The target is an ABM domain-containing protein from Actinomycetes: MPYAVIARYRVAPEDTAVVRAALEKMRTHTLREPGNLLYILHTDPADPAIFTIYEQYADESGFEAHKNTPHFAEHILGTIFPRLTERVVSFGSVLD

Starting nanobody, numbered sequentially rather than by an antibody scheme: QVQLVETGGGLVQAGGSLRLSCATSGFTISGNPVGWYRQAPGKERELVASISSSLITNYADSVKGRFTISRDNAKNTISLEMNSLKPDDTAVYYCNIAPDGPEDPINWGQGTQVTVSS

Folding the sequences together gives this model.
């Protein structure tokens, strides 16, 4: 069963551009991970400082490997996390 | 509630050493990457070191070879060993966790002041 991750990030308006750029780099590298099936970036239509990332992995170990990558450390931990005012992460098993 | 308590800061001479500790509660660090950040006056908070659940480390270039991050999942603690300290290392140091879950909002602790005199 694919393992789904739904992440919601809020940033200050002045941080929107730098966080968007880091998320685009995350997408590029994450799509090359053997365990990743998809990585879709969203903005809220009413508030560009709110991002949603919909992710799927072959299984939970694929997501664990994702969190251990150099690009996770650089972009998520280094650029994005210190700028977040809100972070909510939810998990799912994809239903047929 | 996630709580983060940083300790171990202080005043040291250049070339000295400090060991910082971070106690976490209301959340387990097991399974999550953790990091130490610092913020000097008038500057943005920056990642200094991180360590993944598989013990993969990452360091800012400015501290590589001088600082060592470690974690103790059983005690729910994160440590930063700082050697060969420089005046440019002067900052408030914070730990944090990238938690997996909707009940774990982002919180920053009070931090611990590190002051390196020349």
């Amino acid at each position: 069963m694919p393992y789904a991750v739904i992440a919601r990030y809020r940033v200050a308006p002045e941080d929107t551009a730098v966080v968007r750029a880091a998320l685009e780099k995350m997408r590029t590298h994450t799509l090359r991970e053997p365990g990743n099936l998809l990585y879709i970036l969203h903005t809220d239509p009413a508030d560009p400082a709110i991002f949603t990332i919909y992710e799927q992995y072959a299984d939970e170990s694929g997501f664990e490997a994702h969190k251990n990558t150099p690009h996770f450390a650089e972009h998520i931990l280094g650029t994005i996390f210190p700028r977040l005012t809100e972070r909510v992460v939810s998990f799912g098993s994809v239903l047929d | 509630q996630v709580q983060l308590v940083e300790t171990g800061g202080g005043l040291v001479q250049a070339g000295g050493s400090l060991r910082l500790s971070c106690a976490t509660s209301g959340f387990t660090i097991s399974g999550n990457p953790v990091g130490w950040y610092r913020q000097a006056p008038g500057k943005e908070r920056e990642l200094v070191a991180s360590i993944s659940s598989s013990l993969i480390t990452n360091y800012a270039d400015s501290v590589k070879g001088r600082f060592t991050i470690s974690r103790d999942n059983a005690k729910n603690t994160i440590s930063l060993e700082m050697n060969s300290l420089k005046p440019d290392d002067t900052a408030v140091y914070y730990c944090n966790i990238a938690p997996d879950g909707p009940e774990d909002p982002i919180n920053w602790g009070q931090g611990t002041q590190v002051t390196v005199s020349s």

Every structure and binding outcome here is computed, not measured.

Problem: How does P33V, in the binder's CDR1, compare with the starting design?

Solution: It ranks worse and is dropped. Proline rests against target F72 and L77, whereas valine only grazes them. The hydrogen bond from binder G31 to target K67 also disappears, suggesting that proline helps position the loop.

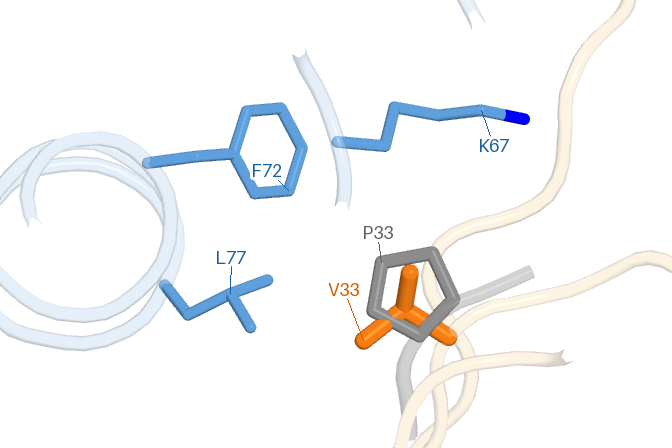
P33V near target K67, F72 and L77, with the old side chain gray, the new one orange and target residues blue. Throughout, dashed lines are the polar contacts of just the one model drawn; only those that persist from model to model count as bonds in the text.

Problem: What does A98F do in CDR3?

Solution: Predicted affinity rises, making this the current lead. Alanine hardly reaches the target, but phenylalanine meets its F72, I76, L77, F81 and R87. The ring probably fills a largely hydrophobic pocket that a methyl group leaves vacant.

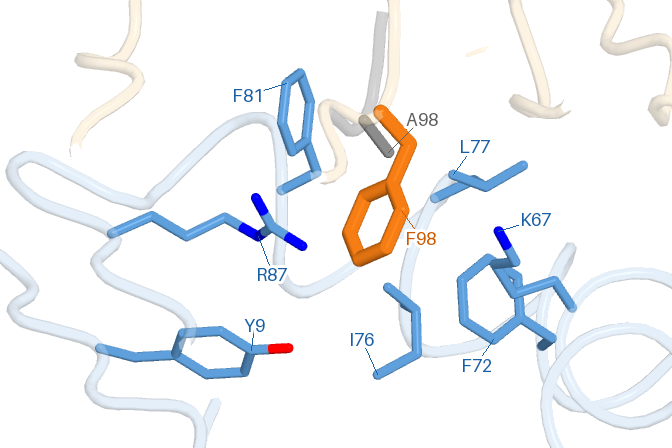
A98F among target F72, I76, L77, F81 and R87.

Problem: How does S50I+F98M, spanning CDR2 and CDR3, fare?

Solution: The calculation strongly disfavors it. Isoleucine makes closer contact with target L77 than serine does, but binder L47 loses that residue. Methionine keeps much of the pocket while giving up target F81, as does binder P99. Neither mutation can be blamed individually.

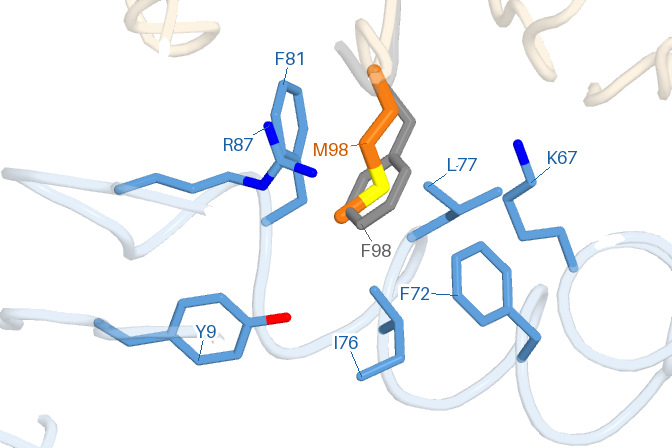
F98M among target F72, I76, L77, F81 and R87.

Problem: What follows from S52V in CDR2?

Solution: Predicted affinity falls sharply. Valine lies against target N68 and A73 but cannot replace serine's hydrogen bond to N68, and binder S54 loses its bond there too. This exposed amide appears to need polar partners.

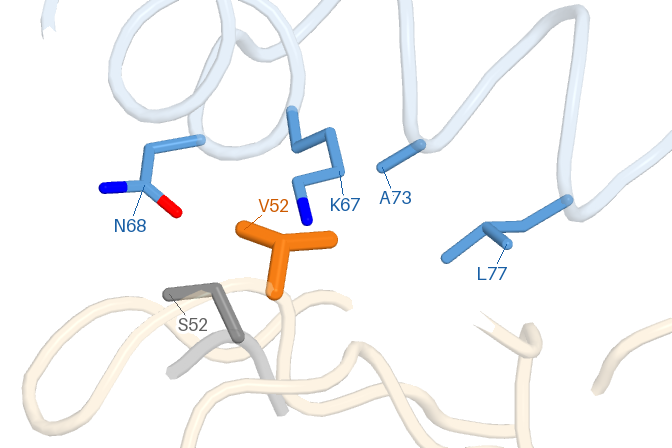
S52V beside target N68 and A73.

Problem: How does S53A+I97Y, in CDR2 and CDR3, compare with the current lead?

Solution: It ranks about the same and is not kept. Alanine gives up serine's faint contact with target E64 and N68, while tyrosine, like isoleucine, merely brushes target F81. Neither position seems to contribute much in this design.

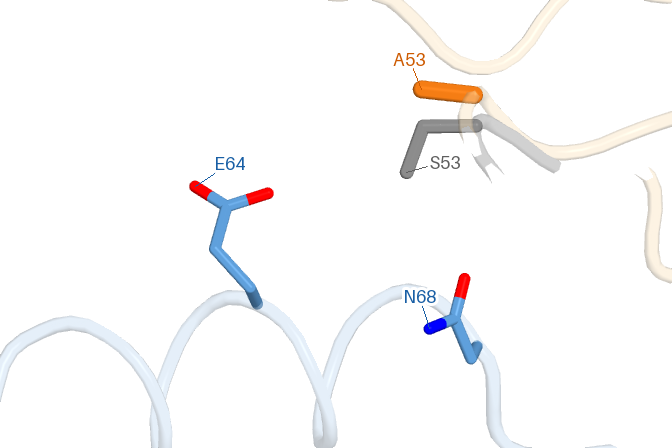
S53A near target E64 and N68.

Problem: What does S53L do at the same CDR2 position?

Solution: It gives a poorer predicted binder. Leucine only skims target N68 and lacks serine's slight contact with E64, although binder G101 gains a hydrogen bond to target R87. These contacts do not clearly explain the decline.

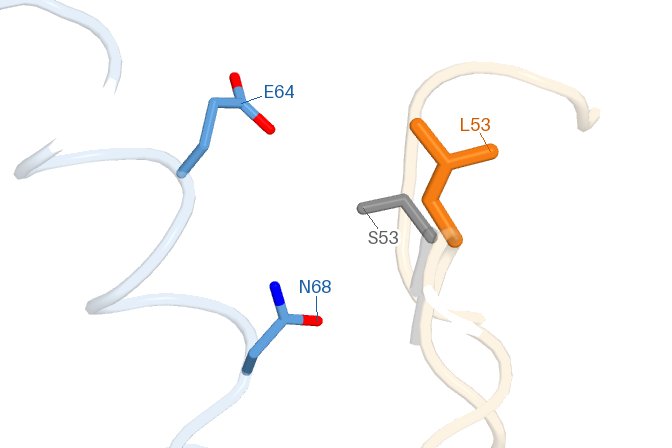
S53L near target E64 and N68.

Problem: What comes of G31A+S53G, in CDR1 and CDR2?

Solution: Predicted affinity is essentially unchanged, so the current lead stays. Both positions remain marginal to the interface. Binder G101 and P102 gain backbone hydrogen bonds to target R87 and V89, respectively, perhaps offset by binder F98 losing contact with R87.

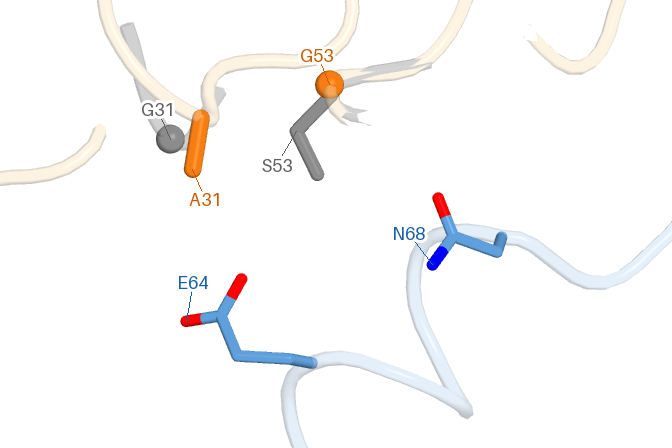
G31A+S53G near target E64 and N68.

Problem: How does F98I, exchanging the CDR3 ring for a branched side chain, fare?

Solution: It is expected to reduce affinity. Isoleucine retains target F72, L77, F81 and R87 but misses I76, and binder P99 no longer leans on F81 and R87. Hydrophobicity alone seems insufficient without the ring's reach and shape.

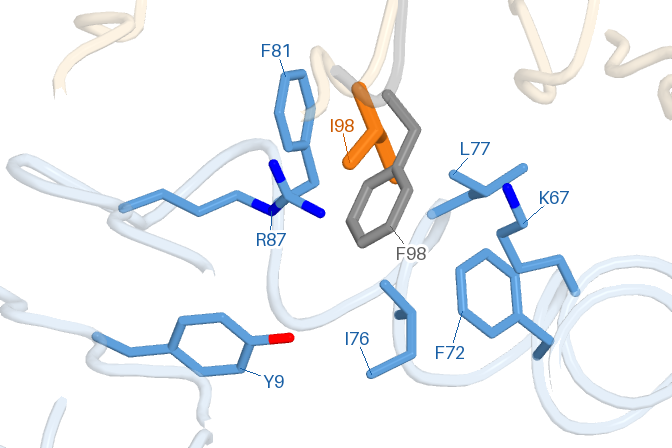
F98I among target F72, I76, L77, F81 and R87.

Problem: What happens with F98T?

Solution: This trial ranks worse. The small, partly polar threonine holds target L77 and F81 but loses F72, I76 and R87. New hydrogen bonds between binder S53 and target N68 apparently cannot make up for an underfilled pocket.

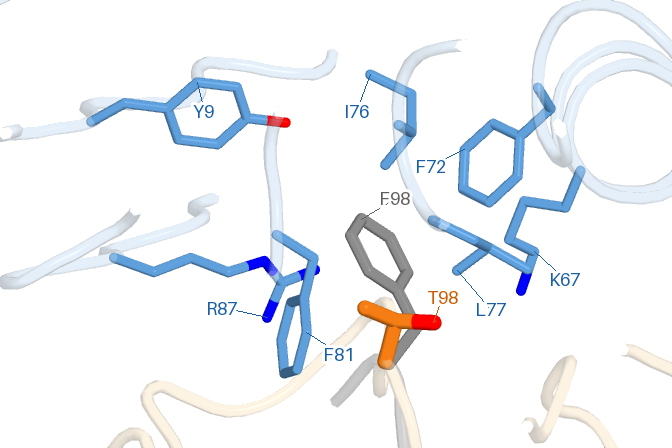
F98T among target F72, I76, L77, F81 and R87.

Problem: What is the effect of N96L, at the base of CDR3?

Solution: The mutation is disfavored by the calculation. Leucine contacts target F81 just as asparagine does, but binder F98 trades target I76 and L77 for K67. The cost may therefore be indirect, with leucine nudging the nearby ring out of place.

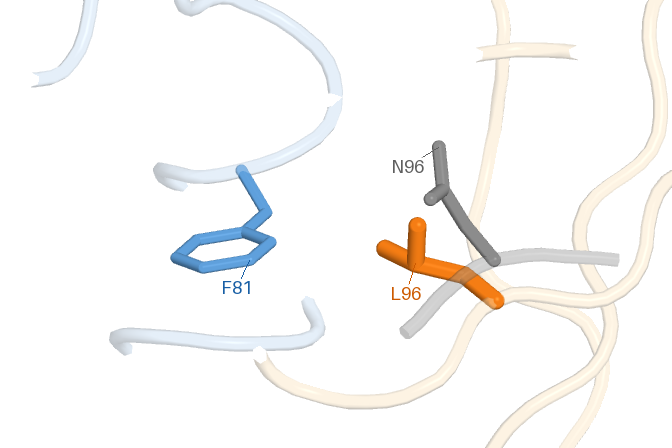
N96L beside target F81.

Problem: How does the CDR3 pair N96L+I106W rank?

Solution: It ranks worse than the current lead. Tryptophan keeps target F81, L84 and R87 and adds a hydrogen bond to the L84 backbone, but loses E86. Binder F98 shifts as it does with N96L alone, so tryptophan fails to rescue that mutation; its effect by itself is untested.

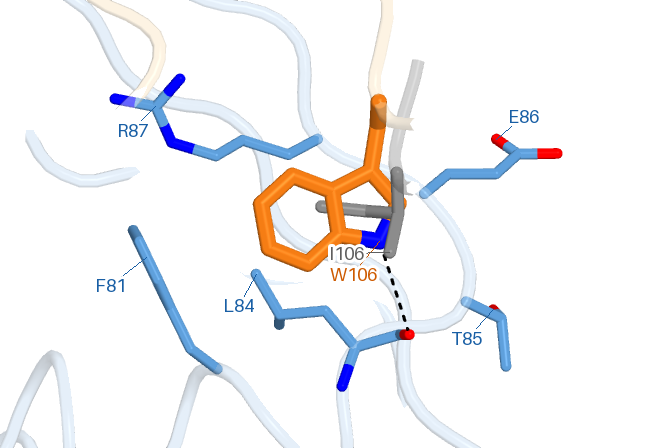
I106W near target F81, L84, E86 and R87.

Problem: What does N32S change in CDR1?

Solution: The calculation is indifferent, and the mutation is set aside. Neither asparagine nor serine touches the target consistently, which probably explains why the exchange matters so little.

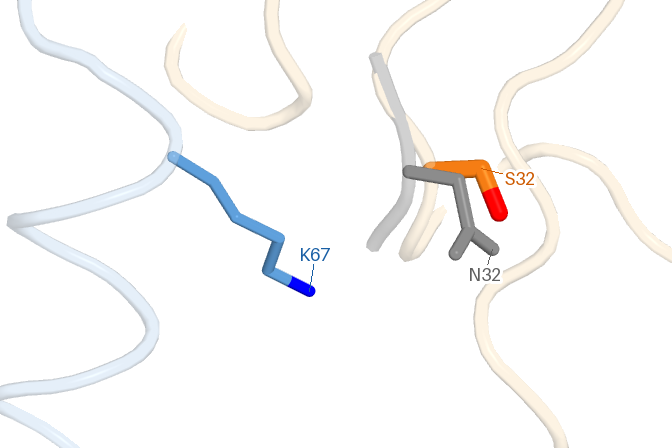
N32S shown with target K67.

Problem: What happens when F98R puts a charge into CDR3?

Solution: The result is a far poorer predicted binder. Arginine reaches the same target residues as phenylalanine and even hydrogen-bonds to target Y9. However, it brings a positive charge into hydrophobic surroundings near target R87, so repulsion and the cost of shedding water likely dominate.

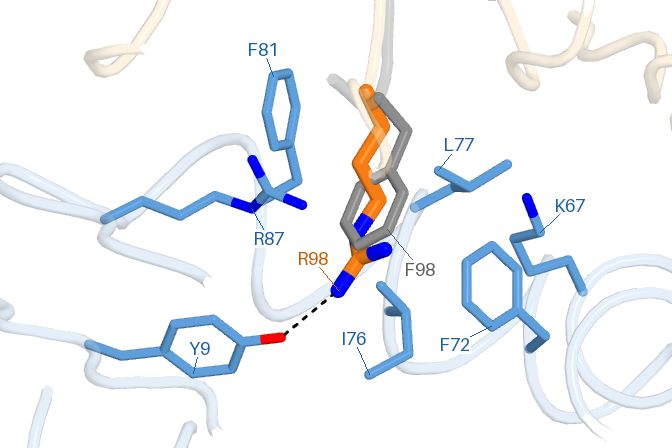
F98R among target Y9, F72, I76, L77, F81 and R87.

Problem: How does F98Q, with its neutral amide, compare?

Solution: Predicted affinity falls below that of the current lead. Glutamine retains target F81 and R87 but leaves F72, I76 and L77. A flexible polar side chain seems a poor match for that nonpolar wall.

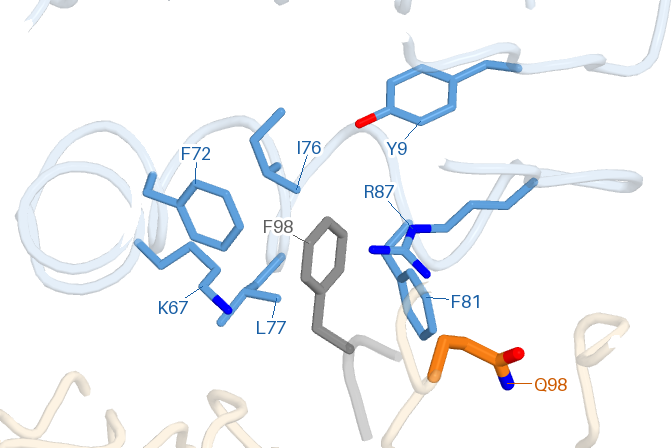
F98Q among target F72, I76, L77, F81 and R87.

Problem: What does D100F do further along CDR3?

Solution: It is expected to reduce affinity. The ring settles against target F63, K67, F72 and F91, but aspartate's salt bridge to K67 is gone, and binder P33 and P99 lose packing. The added nonpolar contact apparently does not repay those losses.

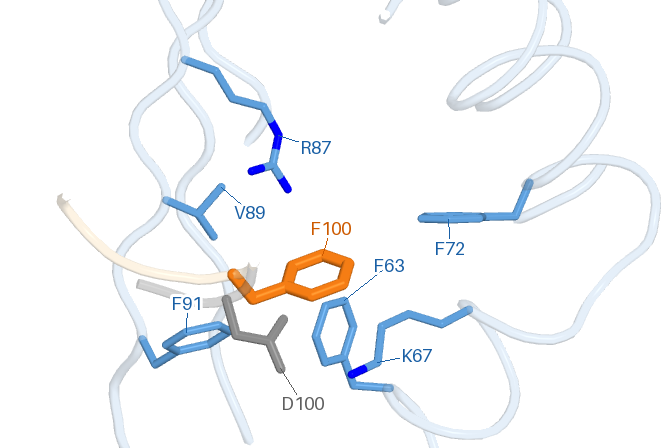
D100F near target F63, K67, F72 and F91.

Problem: What is the effect of D104E in CDR3?

Solution: The ranking hardly moves, and aspartate stays. It only grazes target R87, and the longer glutamate just brushes E86, R87 and V88. With the same charge and no firm contact, there is probably little to distinguish them.

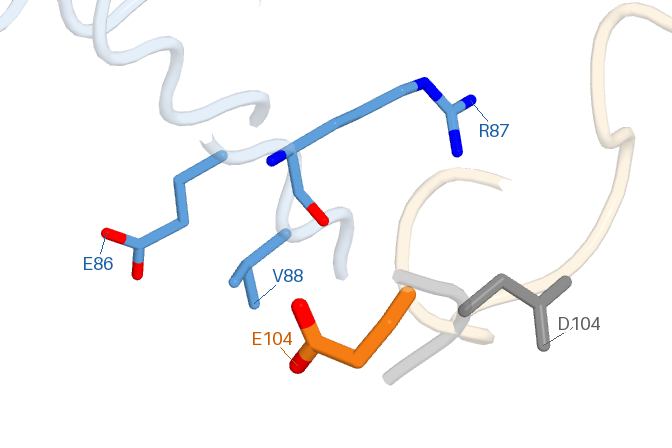
D104E beside target E86, R87 and V88.

Problem: How does P99R, also in CDR3, fare?

Solution: It is favored by the calculation and joins A98F in the current lead. Arginine preserves the backbone hydrogen bond to target R87 but loses proline's packing against F81 and R87. Meanwhile, binder Y37 reaches target F81, and binder G101 pairs with the backbone of target V89. The benefit may come from freeing the loop of proline's constraint, since the arginine side chain finds no clear partner.

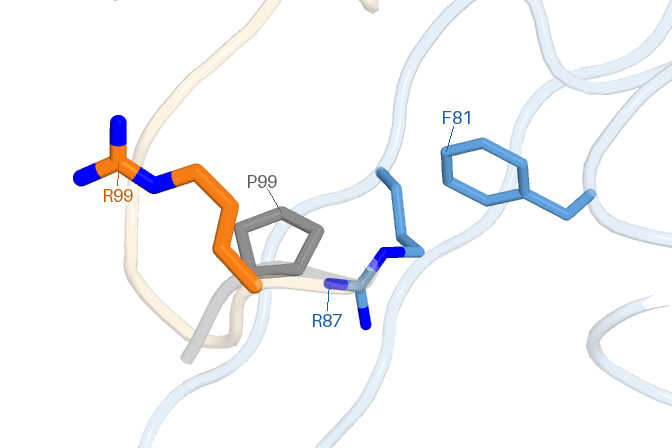
P99R near target F81 and R87.

Problem: What comes of S54R+D104G, in CDR2 and CDR3?

Solution: The pair is expected to enhance affinity, and both mutations enter the current lead. Arginine lies along target N68 and hydrogen-bonds to it through its own backbone, while binder S53 gains bonds to target E64 and N68. Glycine removes a negative charge near target E86 and pairs with the backbone of R87, though binder G101 loses its bond to target V89. Reduced repulsion and a richer polar network are both plausible causes, and this trial cannot separate them.

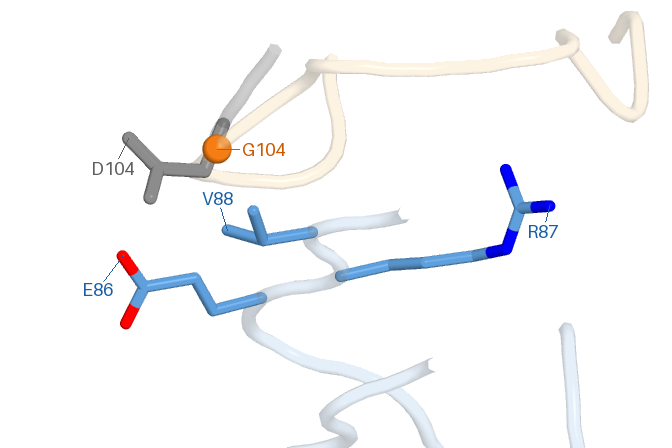
D104G beside target E86, R87 and V88.

Problem: What does G101N do in CDR3?

Solution: Predicted affinity stays about level, so glycine is retained. Either residue makes only glancing contact with target V89 and F91. Binder P102 gains packing against target R87 and V89, possibly balancing the loss of binder E103's salt bridge to R87.

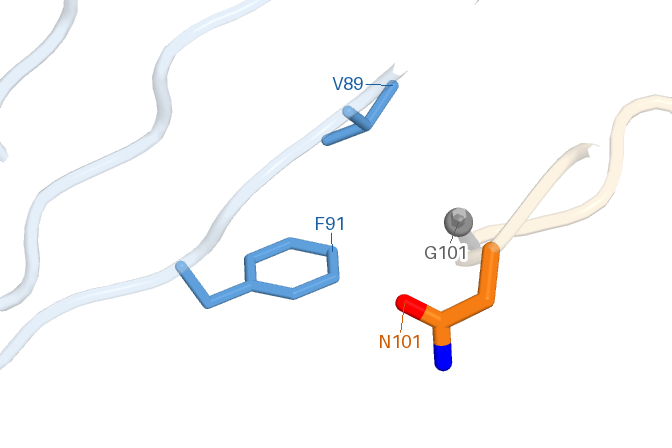
G101N near target V89 and F91.

The best design, A98F+P99R+S54R+D104G, ranks far better than the start and has a confidently predicted interface: QVQLVETGGGLVQAGGSLRLSCATSGFTISGNPVGWYRQAPGKERELVASISSRLITNYADSVKGRFTISRDNAKNTISLEMNSLKPDDTAVYYCNIFRDGPEGPINWGQGTQVTVSS

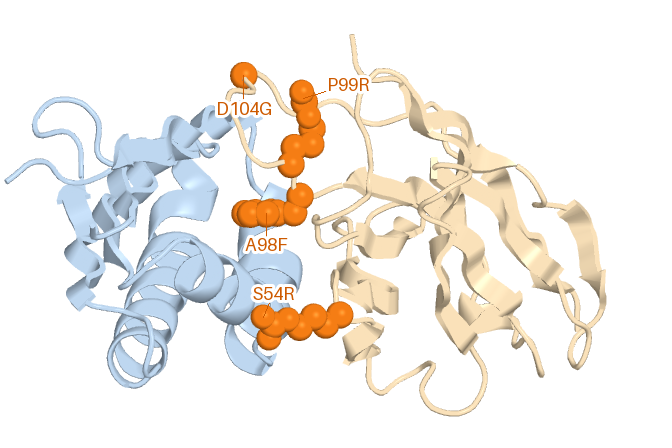
The final complex, with the target pale blue, the binder pale orange and side chains that differ from the start as orange spheres.

The predictions favor, most clearly, phenylalanine at binder position 98, filling the pocket formed by target F72, I76, L77, F81 and R87. Smaller, polar and charged replacements all rank worse. Around it, binder P33 and N96 are preferred to the aliphatic substitutes tried. Binder Y37, L47, I106 and W108 cover more of the target surface around L77 and F81, although their individual contributions are not isolated.

Beyond that hydrophobic center, the predictions favor polar partners: a small hydroxyl at binder position 52 for target N68, and an acid at binder position 100 for target K67. The model also pairs binder E44 and E103 with target R83 and R87, respectively. Binder R99 and G104 hold target R87 through backbone hydrogen bonds, with G104 favored as part of a pair with R54. The changes to avoid are a positive charge in the pocket, neighboring substitutions that displace its ring, and hydrophobic groups that sacrifice the bonds to target N68 or K67.